# Substitutions in an antibody Fv against a bacterial HMA domain-containing protein

The target is a bacterial HMA domain-containing protein: MSEIEFYVPAMHCAHCIHTIKMELHELNGVRAVEADLSSKKVRVQYEAPATPESIEKLLVEINYPPQKA

Starting Fv, with heavy (HC) and light (LC) chains each numbered sequentially: VH: EVQLVESGGGLVQPGGSLRLSCAASGFDFYRNRMNWVRQAPGKGLEWVGQIGSKYKDYTTHYAESVKGRFTISRDDSKNSLYLQMNSLKTEDTAVYYCARSYSGGGARYYWGQGTTVTVSS VL: DIVMTQTPLSLSVTPGQPASISCKSSQSLVTPSNLTPFNWVLQKPGQSPQRLIYEISLRDSGVPDRFSGSGSGTDFTLKISRVEAEDVGVYYCMQDLTTTTFGQGTKLEIK

Computed backbone of the complex, before any changes:
């Protein structure tokens, strides 16, 4: 079980949090997603076949691109 | 604009078979769970089954009332969802809706217009 | 299977008055990621069903703010603050965890 954290500045409301959580859970291997509006942080617990690259790619695809902190 | 259009309904005798199709457009079909839901005349909504996205290896789930008789499939290259119905019974008479499960991305949970299946002698 | 139980099954309301519909699930709908895939669906006469509210309380686009959802865990409520004529139809609660089940429906009529 691995964990990664993203800074997602486009996440600004409850609908955004819901969208990010639902979409990331479609990736096989994503086990839990936590999101915090105030910090703009998204924390993902995952295992294979999910990877940091596939998670980041999906975030970009859904218009919530992560940025480096 | 999101659209879901069901087709293939009709009149069929008990014991017969029928294949329903659902054409999807206006969203990323390949990463959405898809459902069949039916409504018998004068009755409430009844979930028939679901097929996962490619990320879930197209895993299927069925209501007990149809398990073993109905098969859900999809073709992501054609944005299409299918329901193969075998060993049809009179209680399968209903309007059949294609529906996508909510998957986020700002997408709404959408229902098609339905296609009518009538199973009678 | 998760059983969804709606009350009341029928509701007759004078226009402008509030309405409230309850739904109980046979088990908690909360996931490890603190999602609760609980929705309200409306089927107006002669139409396909359409979702009103998802994730307990989030209104779909175009749904008037007189509709509000609340609840947690196993107990959920849909409220209409002032019923209008276009609100008639059958309201279903539904859960969408791994499978989907619907409540029995609540028929809303105008007195």
């Amino acid at each position: 079980m691995s964990e990664i954290e993203f800074y997602v500045p486009a996440m600004h409301c409850a609908h955004c949090i819901h969208t990010i959580k639902m979409e990331l859970h479609e990736l096989n291997g994503v086990r839990a997603v936590e999101a915090d509006l105030s910090s703009k942080k998204v924390r993902v617990q995952y295992e294979a076949p999910a990877t940091p690259e596939s998670i980041e790619k999906l975030l970009v695809e859904i218009n919530y691109p992560p940025q480096k902190a | 604009e999101v659209q879901l259009v069901e087709s293939g309904g009709g009149l069929v005798q008990p014991g017969g078979s029928l294949r329903l199709s659902c054409a999807a457009s206006g969203f990323d079909f390949y990463r959405n769970r898809m459902n069949w839901v039916r409504q018998a005349p004068g009755k409430g909504l009844e979930w028939v089954g679901q097929i996962g996205s490619k990320y879930k290896d197209y895993t299927t789930h069925y209501a007990e009332s149809v398990k073993g008789r109905f098969t859900i499939s999809r073709d992501d290259s054609k944005n299409s969802l299918y329901l193969q119905m075998n060993s049809l019974k009179t209680e399968d008479t209903a309007v059949y809706y294609c529906a996508r499960s909510y998957s986020g991305g700002g997408a709404r949970y959408y229902w098609g217009q339905g296609t009518t299946v009538t199973v009678s002698s | 299977d998760i059983v969804m139980t709606q009350t009341p099954l029928s509701l007759s309301v004078t226009p402008g008055q509030p309405a409230s519909i309850s739904c109980k699930s046979s088990q908690s709908l909360v996931t490890p990621s603190n999602l609760t895939p609980f929705n309200w669906v409306l089927q107006k006469p002669g139409q396909s069903p359409q979702r009103l509210i998802y994730e307990i309380s989030l209104r779909d686009s175009g749904v008037p703010d007189r509709f509000s959802g609340s609840g947690s865990g196993t107990d959920f409520t849909l409220k209409i603050s002032r019923v209008e004529a276009e609100d008639v139809g059958v309201y279903y609660c539904m859960q969408d965890l791994t499978t989907t089940t619907f409540g029995q429906g609540t028929k809303l009529e105008i007195k």

All structures and outcomes below are a model's predictions, plausible but not checked by experiment.

## Mutant 1: HC arginine 33 to lysine, serine 103 to lysine; LC asparagine 34 to tryptophan, leucine 35 to histidine

In the starting design, the first reference, LC Leu35 rests against target Lys21 and Met22. HC Arg33 grazes target Met22 and Glu26, HC Ser103 target Glu23, and LC Asn34 target Lys21.

The mutant scores far below the reference. The model cannot place it reliably, so its contacts are unknown. Polar histidine may suit the methionine less well than leucine does, but any of the substitutions could be responsible.

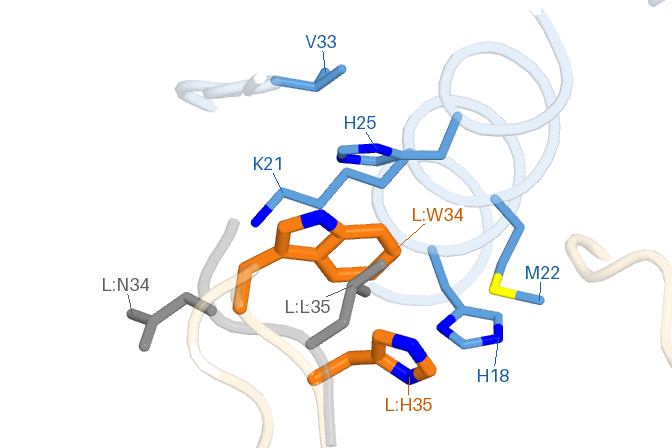
LC asparagine 34 to tryptophan and leucine 35 to histidine (old side chains gray, new orange), near target Lys21, Met22 and His25 (blue). In every panel, a dashed line is a polar contact in that particular model; a bond that most other predictions lack is treated as absent in the text.

## Mutant 2: HC tyrosine 30 to asparagine, serine 53 to histidine; LC tyrosine 54 to alanine

HC Tyr30 and Ser53 hydrogen-bond to target Glu61 and Glu26, respectively. LC Tyr54, a framework residue, lies against target His15 and His18 and hydrogen-bonds to the former.

The modelled interface deteriorates sharply. HC His53 keeps its bond, but HC Asn30 loses contact, HC Tyr55 stops packing against target Glu26, and LC Ala54 only brushes target His18. New hydrogen bonds from HC Asp57 to target Asn28 and from the LC Arg59 backbone to target His15 apparently cannot offset these losses.

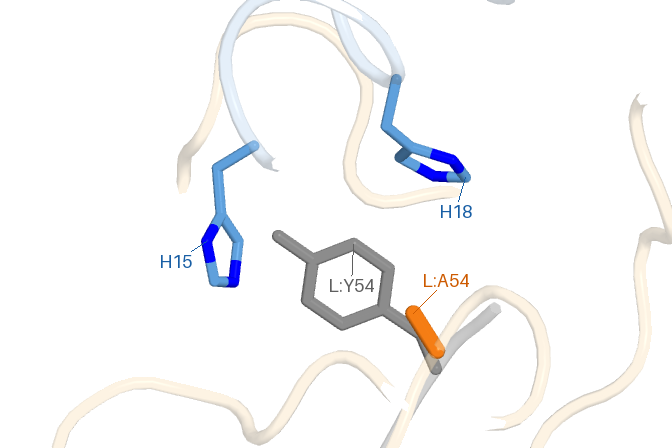
LC tyrosine 54 to alanine, beside target His15 and His18.

## Mutant 3: HC tyrosine 30 to phenylalanine, aspartate 57 to asparagine; LC leucine 35 to isoleucine, tyrosine 54 to arginine

HC Tyr30 bonds to target Glu61, and HC Asp57 grazes target Asn28. LC Leu35 and Tyr54 together cover target His15, His18, Lys21 and Met22.

By the model, this mutant is much less likely to bind. No dependable pose emerges. Three substitutions are conservative, making arginine in place of a packed aromatic ring a reasonable, though unproven, suspect.

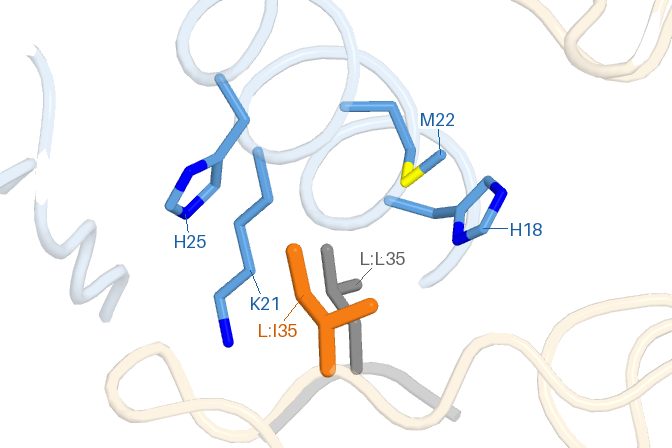
LC leucine 35 to isoleucine, near target Lys21 and Met22.

## Mutant 4: HC tyrosine 30 to leucine, tyrosine 55 to leucine; LC glutamate 55 to lysine

HC Tyr30 reaches target Glu61, HC Tyr55 leans on target Glu26 and Leu27, and LC Glu55 sits against target His18.

These substitutions are expected to reduce affinity greatly. With no trustworthy pose, the loss of two rings cannot be separated from the charge reversal.

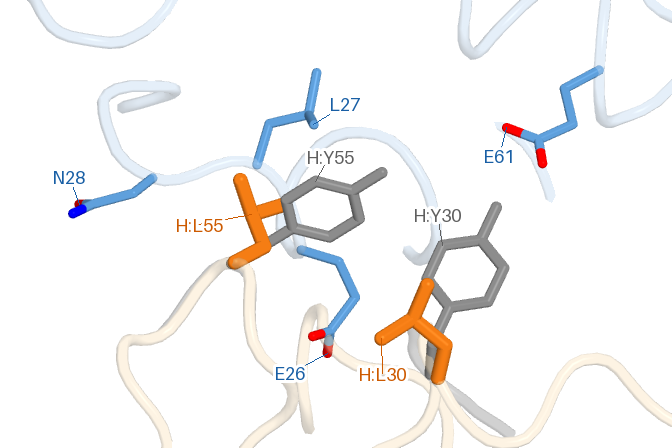
HC tyrosine 55 to leucine and tyrosine 30 to leucine, overlaid on the reference pose near target Glu26, Leu27 and Glu61.

## Mutant 5: HC tyrosine 30 to arginine, arginine 31 to tyrosine, lysine 56 to glutamine; LC serine 33 to tyrosine

HC Tyr30 bonds to target Glu61, and HC Arg31 forms a salt bridge with target Glu23. HC Lys56 contacts target Glu26 and the His25 backbone. LC Ser33 hydrogen-bonds with target Lys21, His25 and Val33.

The result falls far below the reference, and its placement is uncertain. Tyrosine cannot keep the salt bridge and is probably too bulky for the serine's niche.

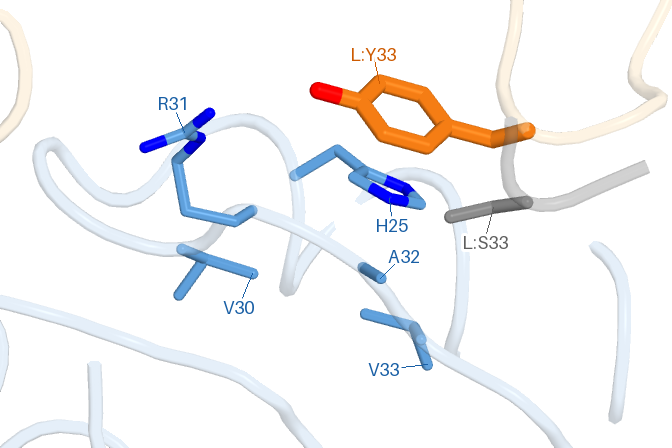
LC serine 33 to tyrosine, near target His25 and Val33.

## Mutant 6: HC tyrosine 102 to isoleucine; LC leucine 35 to tyrosine, leucine 58 to glutamine

HC Tyr102 and LC Leu35 both meet target Met22, while LC Leu58 covers target Ala14, His15 and His18.

The modelled interface deteriorates severely, leaving no reliable pose. Replacing two packed leucines with larger or more polar residues may spoil the fit along the target helix.

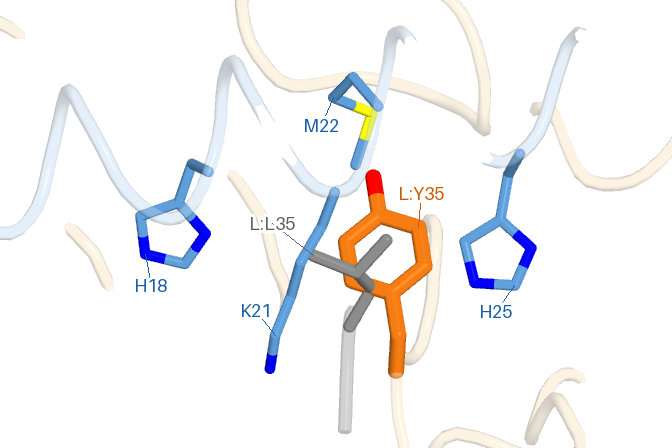
LC leucine 35 to tyrosine, near target Lys21 and Met22.

## Mutant 7: LC glutamate 55 to asparagine

LC Glu55, in CDR-L2, lies against target His18.

This single substitution scores above the starting design, and the mutant becomes the reference. LC Asn55 keeps the same contact. A shorter, neutral side chain may sit more easily in this setting, but the contacts do not explain the gain.

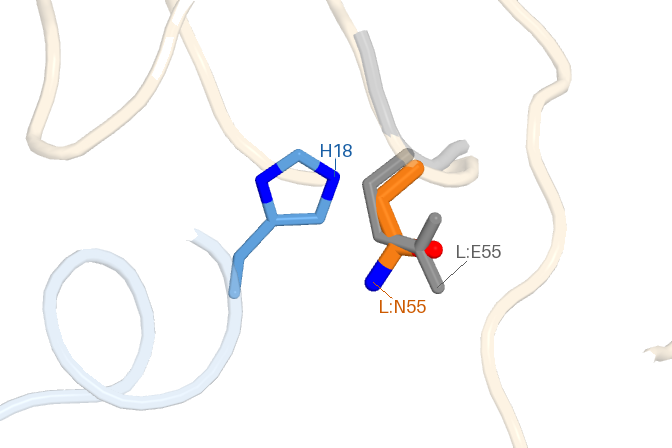
LC glutamate 55 to asparagine, beside target His18.

## Mutant 8: HC serine 101 to leucine; LC proline 37 to leucine, asparagine 55 to glutamate, threonine 100 to proline

Of these residues, only LC Asn55 has a steady partner, target His18.

The model rates the mutant less likely to bind, and it is set aside. LC Leu37 gains packing against target Met22, but HC Ser53 loses its bond to target Glu26 and LC Leu58 leaves target His18. LC Glu55 still meets that histidine, although undoing the previous substitution may contribute to the decline.

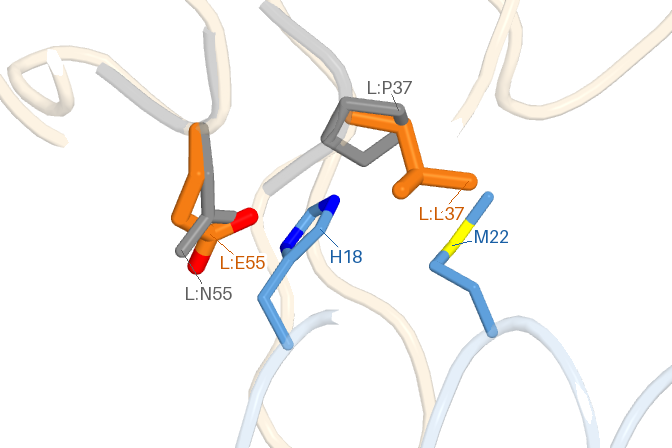
LC asparagine 55 to glutamate and proline 37 to leucine, with target His18 and Met22.

## Mutant 9: HC glycine 106 to proline; LC threonine 31 to asparagine, threonine 98 to serine

HC Gly106, in CDR-H3, grazes target His15. Neither LC threonine makes lasting contact.

The mutant scores below the reference. HC Pro106 and LC Ser98 find no steady partner, and LC Asn31 only skims target His25. Proline may restrict the loop here without adding anything in return.

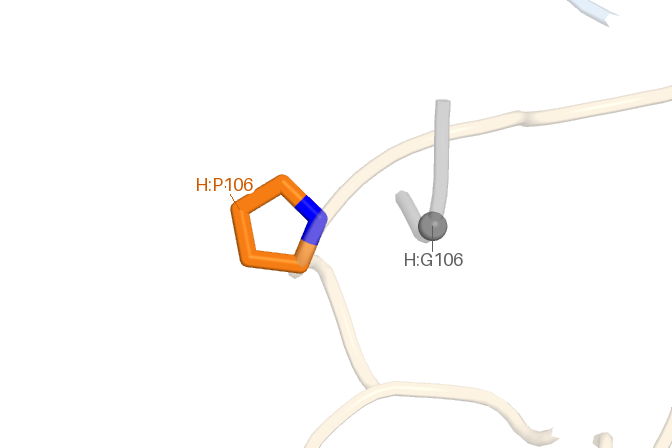
HC glycine 106 to proline, with the reference overlaid on the mutant's pose and no target residue close enough to draw.

## Mutant 10: HC alanine 107 to aspartate, arginine 108 to serine, tyrosine 109 to serine; LC proline 37 to leucine

Neither the three CDR-H3 residues nor LC Pro37, in CDR-L1, touches the target consistently.

The modelled interface improves, and all four substitutions enter the reference. Only LC Leu37 gains a contact, adding hydrophobic surface against target Met22. That plausibly helps, but the same contact does not rescue mutant 8, and the HC substitutions may matter through loop shape.

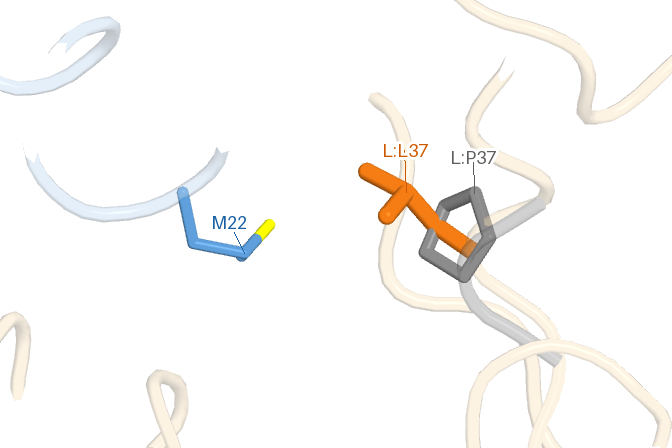
LC proline 37 to leucine, beside target Met22.

## Mutant 11: HC tyrosine 30 to histidine

HC Tyr30, in CDR-H1, hydrogen-bonds to target Glu61.

Predicted affinity is essentially unchanged, and the reference keeps tyrosine. HC His30 makes no steady contact, so the bond appears dispensable. Its loss alone probably does not explain mutants 2 to 5.

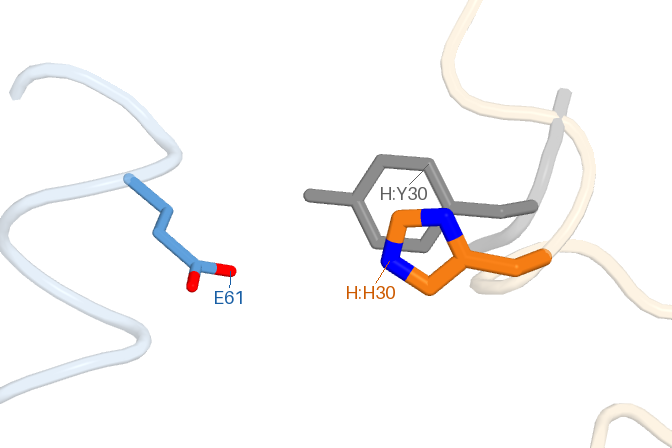
HC tyrosine 30 to histidine, near target Glu61.

## Mutant 12: HC arginine 33 to tyrosine; LC leucine 35 to asparagine, tyrosine 54 to leucine

HC Arg33 brushes target Met22 and Glu26. LC Leu35 now covers target His18, Lys21 and Met22, while LC Tyr54 holds target His15 and His18.

Binding becomes far less likely by the model, which settles on no clear pose. Losing nonpolar packing at LC position 35 and the ring and hydroxyl at LC position 54 would fit the earlier declines, though neither substitution is isolated.

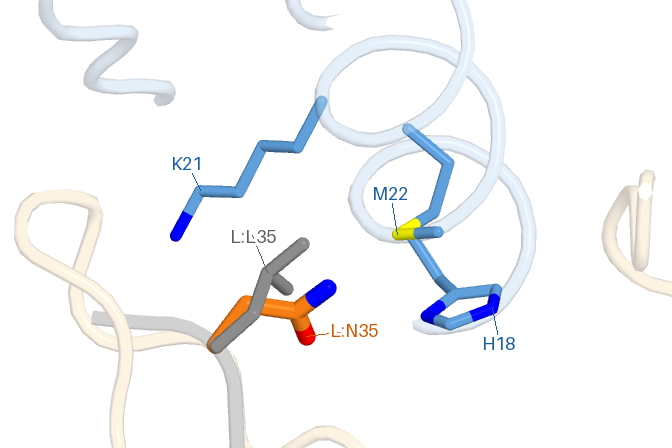
LC leucine 35 to asparagine, near target His18, Lys21 and Met22.

## Mutant 13: HC glycine 106 to proline; LC threonine 31 to asparagine, threonine 98 to serine

The substitutions of mutant 9 are applied to the current reference, where none of the three old residues has a steady target contact.

This time they are expected to enhance affinity, and they are carried forward. HC Pro106 rests against target His15, LC Asn31 grazes target Met22 and His25, and LC Ser33 gains packing against target Lys21. The neighbouring CDR-H3 substitutions from mutant 10 may position the proline ring to reach the histidine.

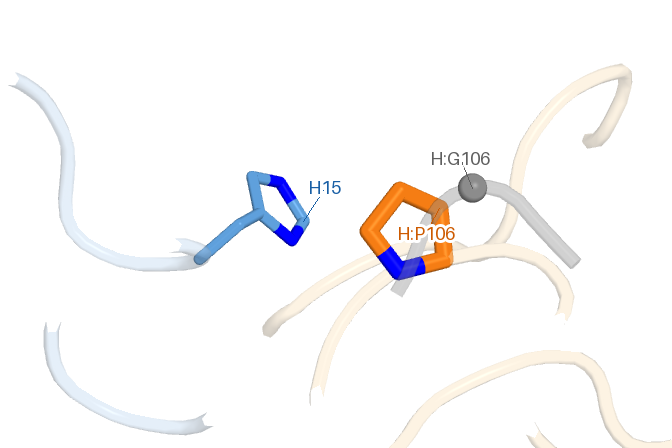
HC glycine 106 to proline, beside target His15.

## Mutant 14: HC tyrosine 102 to glutamate, serine 103 to phenylalanine; LC asparagine 55 to tyrosine, arginine 59 to histidine

HC Tyr102 lies against target Met22 and Glu23. Target His18 bonds to the HC Ser103 backbone and touches LC Asn55, while LC Arg59 skims target His15.

The mutant scores far below the reference. HC Glu102 scarcely reaches target Met22. HC Phe103 meets target Met22 and Glu26, HC Tyr55 gains target Leu58 and Glu61, and LC Tyr55 stays against target His18. However, LC Tyr54 loses its hold on both target histidines, a likely cause of the decline. The new rings may displace it.

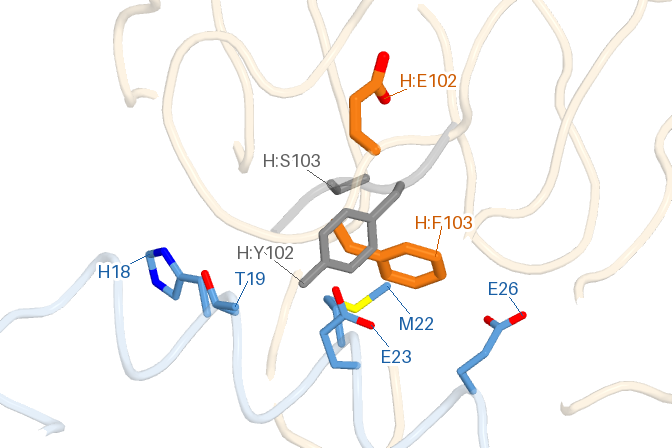
HC tyrosine 102 to glutamate and serine 103 to phenylalanine, near target His18, Met22, Glu23 and Glu26.

## Mutant 15: HC tyrosine 102 to leucine; LC aspartate 60 to serine, threonine 100 to proline

HC Tyr102 contacts target Met22 and Glu23, whereas the two LC residues have no steady partner.

The modelled interface improves, making this the reference. None of the new residues holds a target contact, but HC Arg33 gains a salt bridge with target Glu26 and HC Tyr55 a hydrogen bond to target Glu61. The benefit seems indirect, perhaps because the smaller leucine lets nearby loops settle differently.

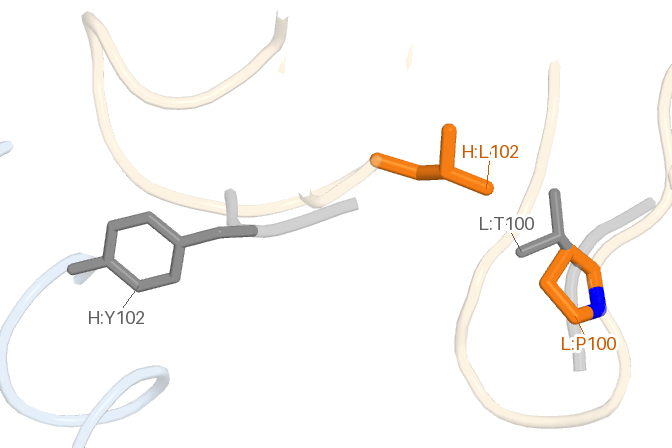
HC tyrosine 102 to leucine and LC threonine 100 to proline, with the earlier reference overlaid on the new pose and no target residue close enough to draw.

## Mutant 16: LC asparagine 55 to glutamate

LC Asn55 sits against target His18, and this substitution restores the starting residue.

The mutant scores about level with the reference, so asparagine stays. LC Glu55 keeps the packing and adds a hydrogen bond to target His18 without evident benefit. Asparagine's earlier advantage apparently depends on the surrounding sequence.

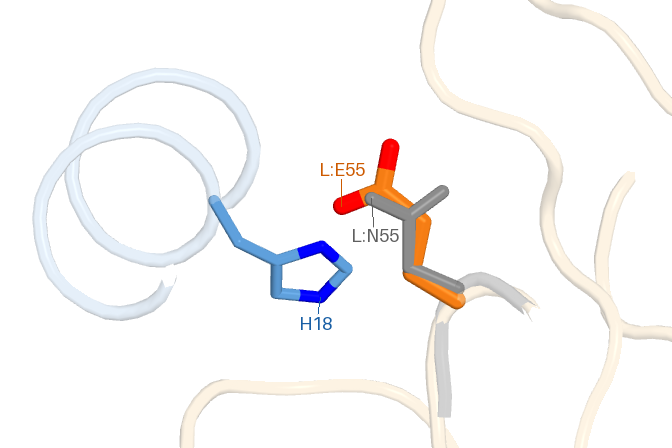
LC asparagine 55 to glutamate, beside target His18.

## The combined substitutions

The best design is mutant 15, which also carries the substitutions of mutants 7, 10 and 13. It scores far above the start, and its interface is predicted with confidence.

Its sequence is: VH: EVQLVESGGGLVQPGGSLRLSCAASGFDFYRNRMNWVRQAPGKGLEWVGQIGSKYKDYTTHYAESVKGRFTISRDDSKNSLYLQMNSLKTEDTAVYYCARSLSGGPDSSYWGQGTTVTVSS VL: DIVMTQTPLSLSVTPGQPASISCKSSQSLVNPSNLTLFNWVLQKPGQSPQRLIYNISLRSSGVPDRFSGSGSGTDFTLKISRVEAEDVGVYYCMQDLSTPTFGQGTKLEIK

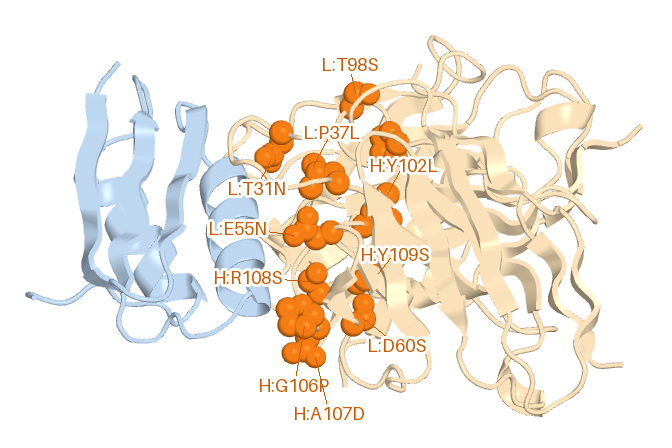
The final complex, with the target pale blue, the Fv pale orange and side chains that differ from the start as orange spheres.

## What the predictions favor

Along the target helix from Ala14 to Met22, the predictions favor nonpolar and aromatic cover from LC Leu35, Leu37, Tyr54 and Leu58, with the tyrosine also bonding to target His15. HC Pro106 joins in only after the substitutions of mutant 10. Small polar residues supply hydrogen bonds: LC Ser33 to target Lys21, His25 and Val33, and HC Ser103, through its backbone, to target His18.

Acidic target Glu23 and Glu26 are met by basic HC Arg31, Arg33 and Lys56, while HC Tyr55 and Asp57 bond to target Glu61 and Asn28. There is latitude elsewhere: HC position 30 accepts histidine, HC position 102 needs no ring, and LC position 55 takes asparagine or glutamate in the final design.

The predictions argue against replacing LC Leu35, replacing or dislodging LC Tyr54, removing the HC arginines at 31 and 33, and putting bulky residues at LC position 33 or HC position 103. Each of these warnings rests on mutants with several substitutions at once.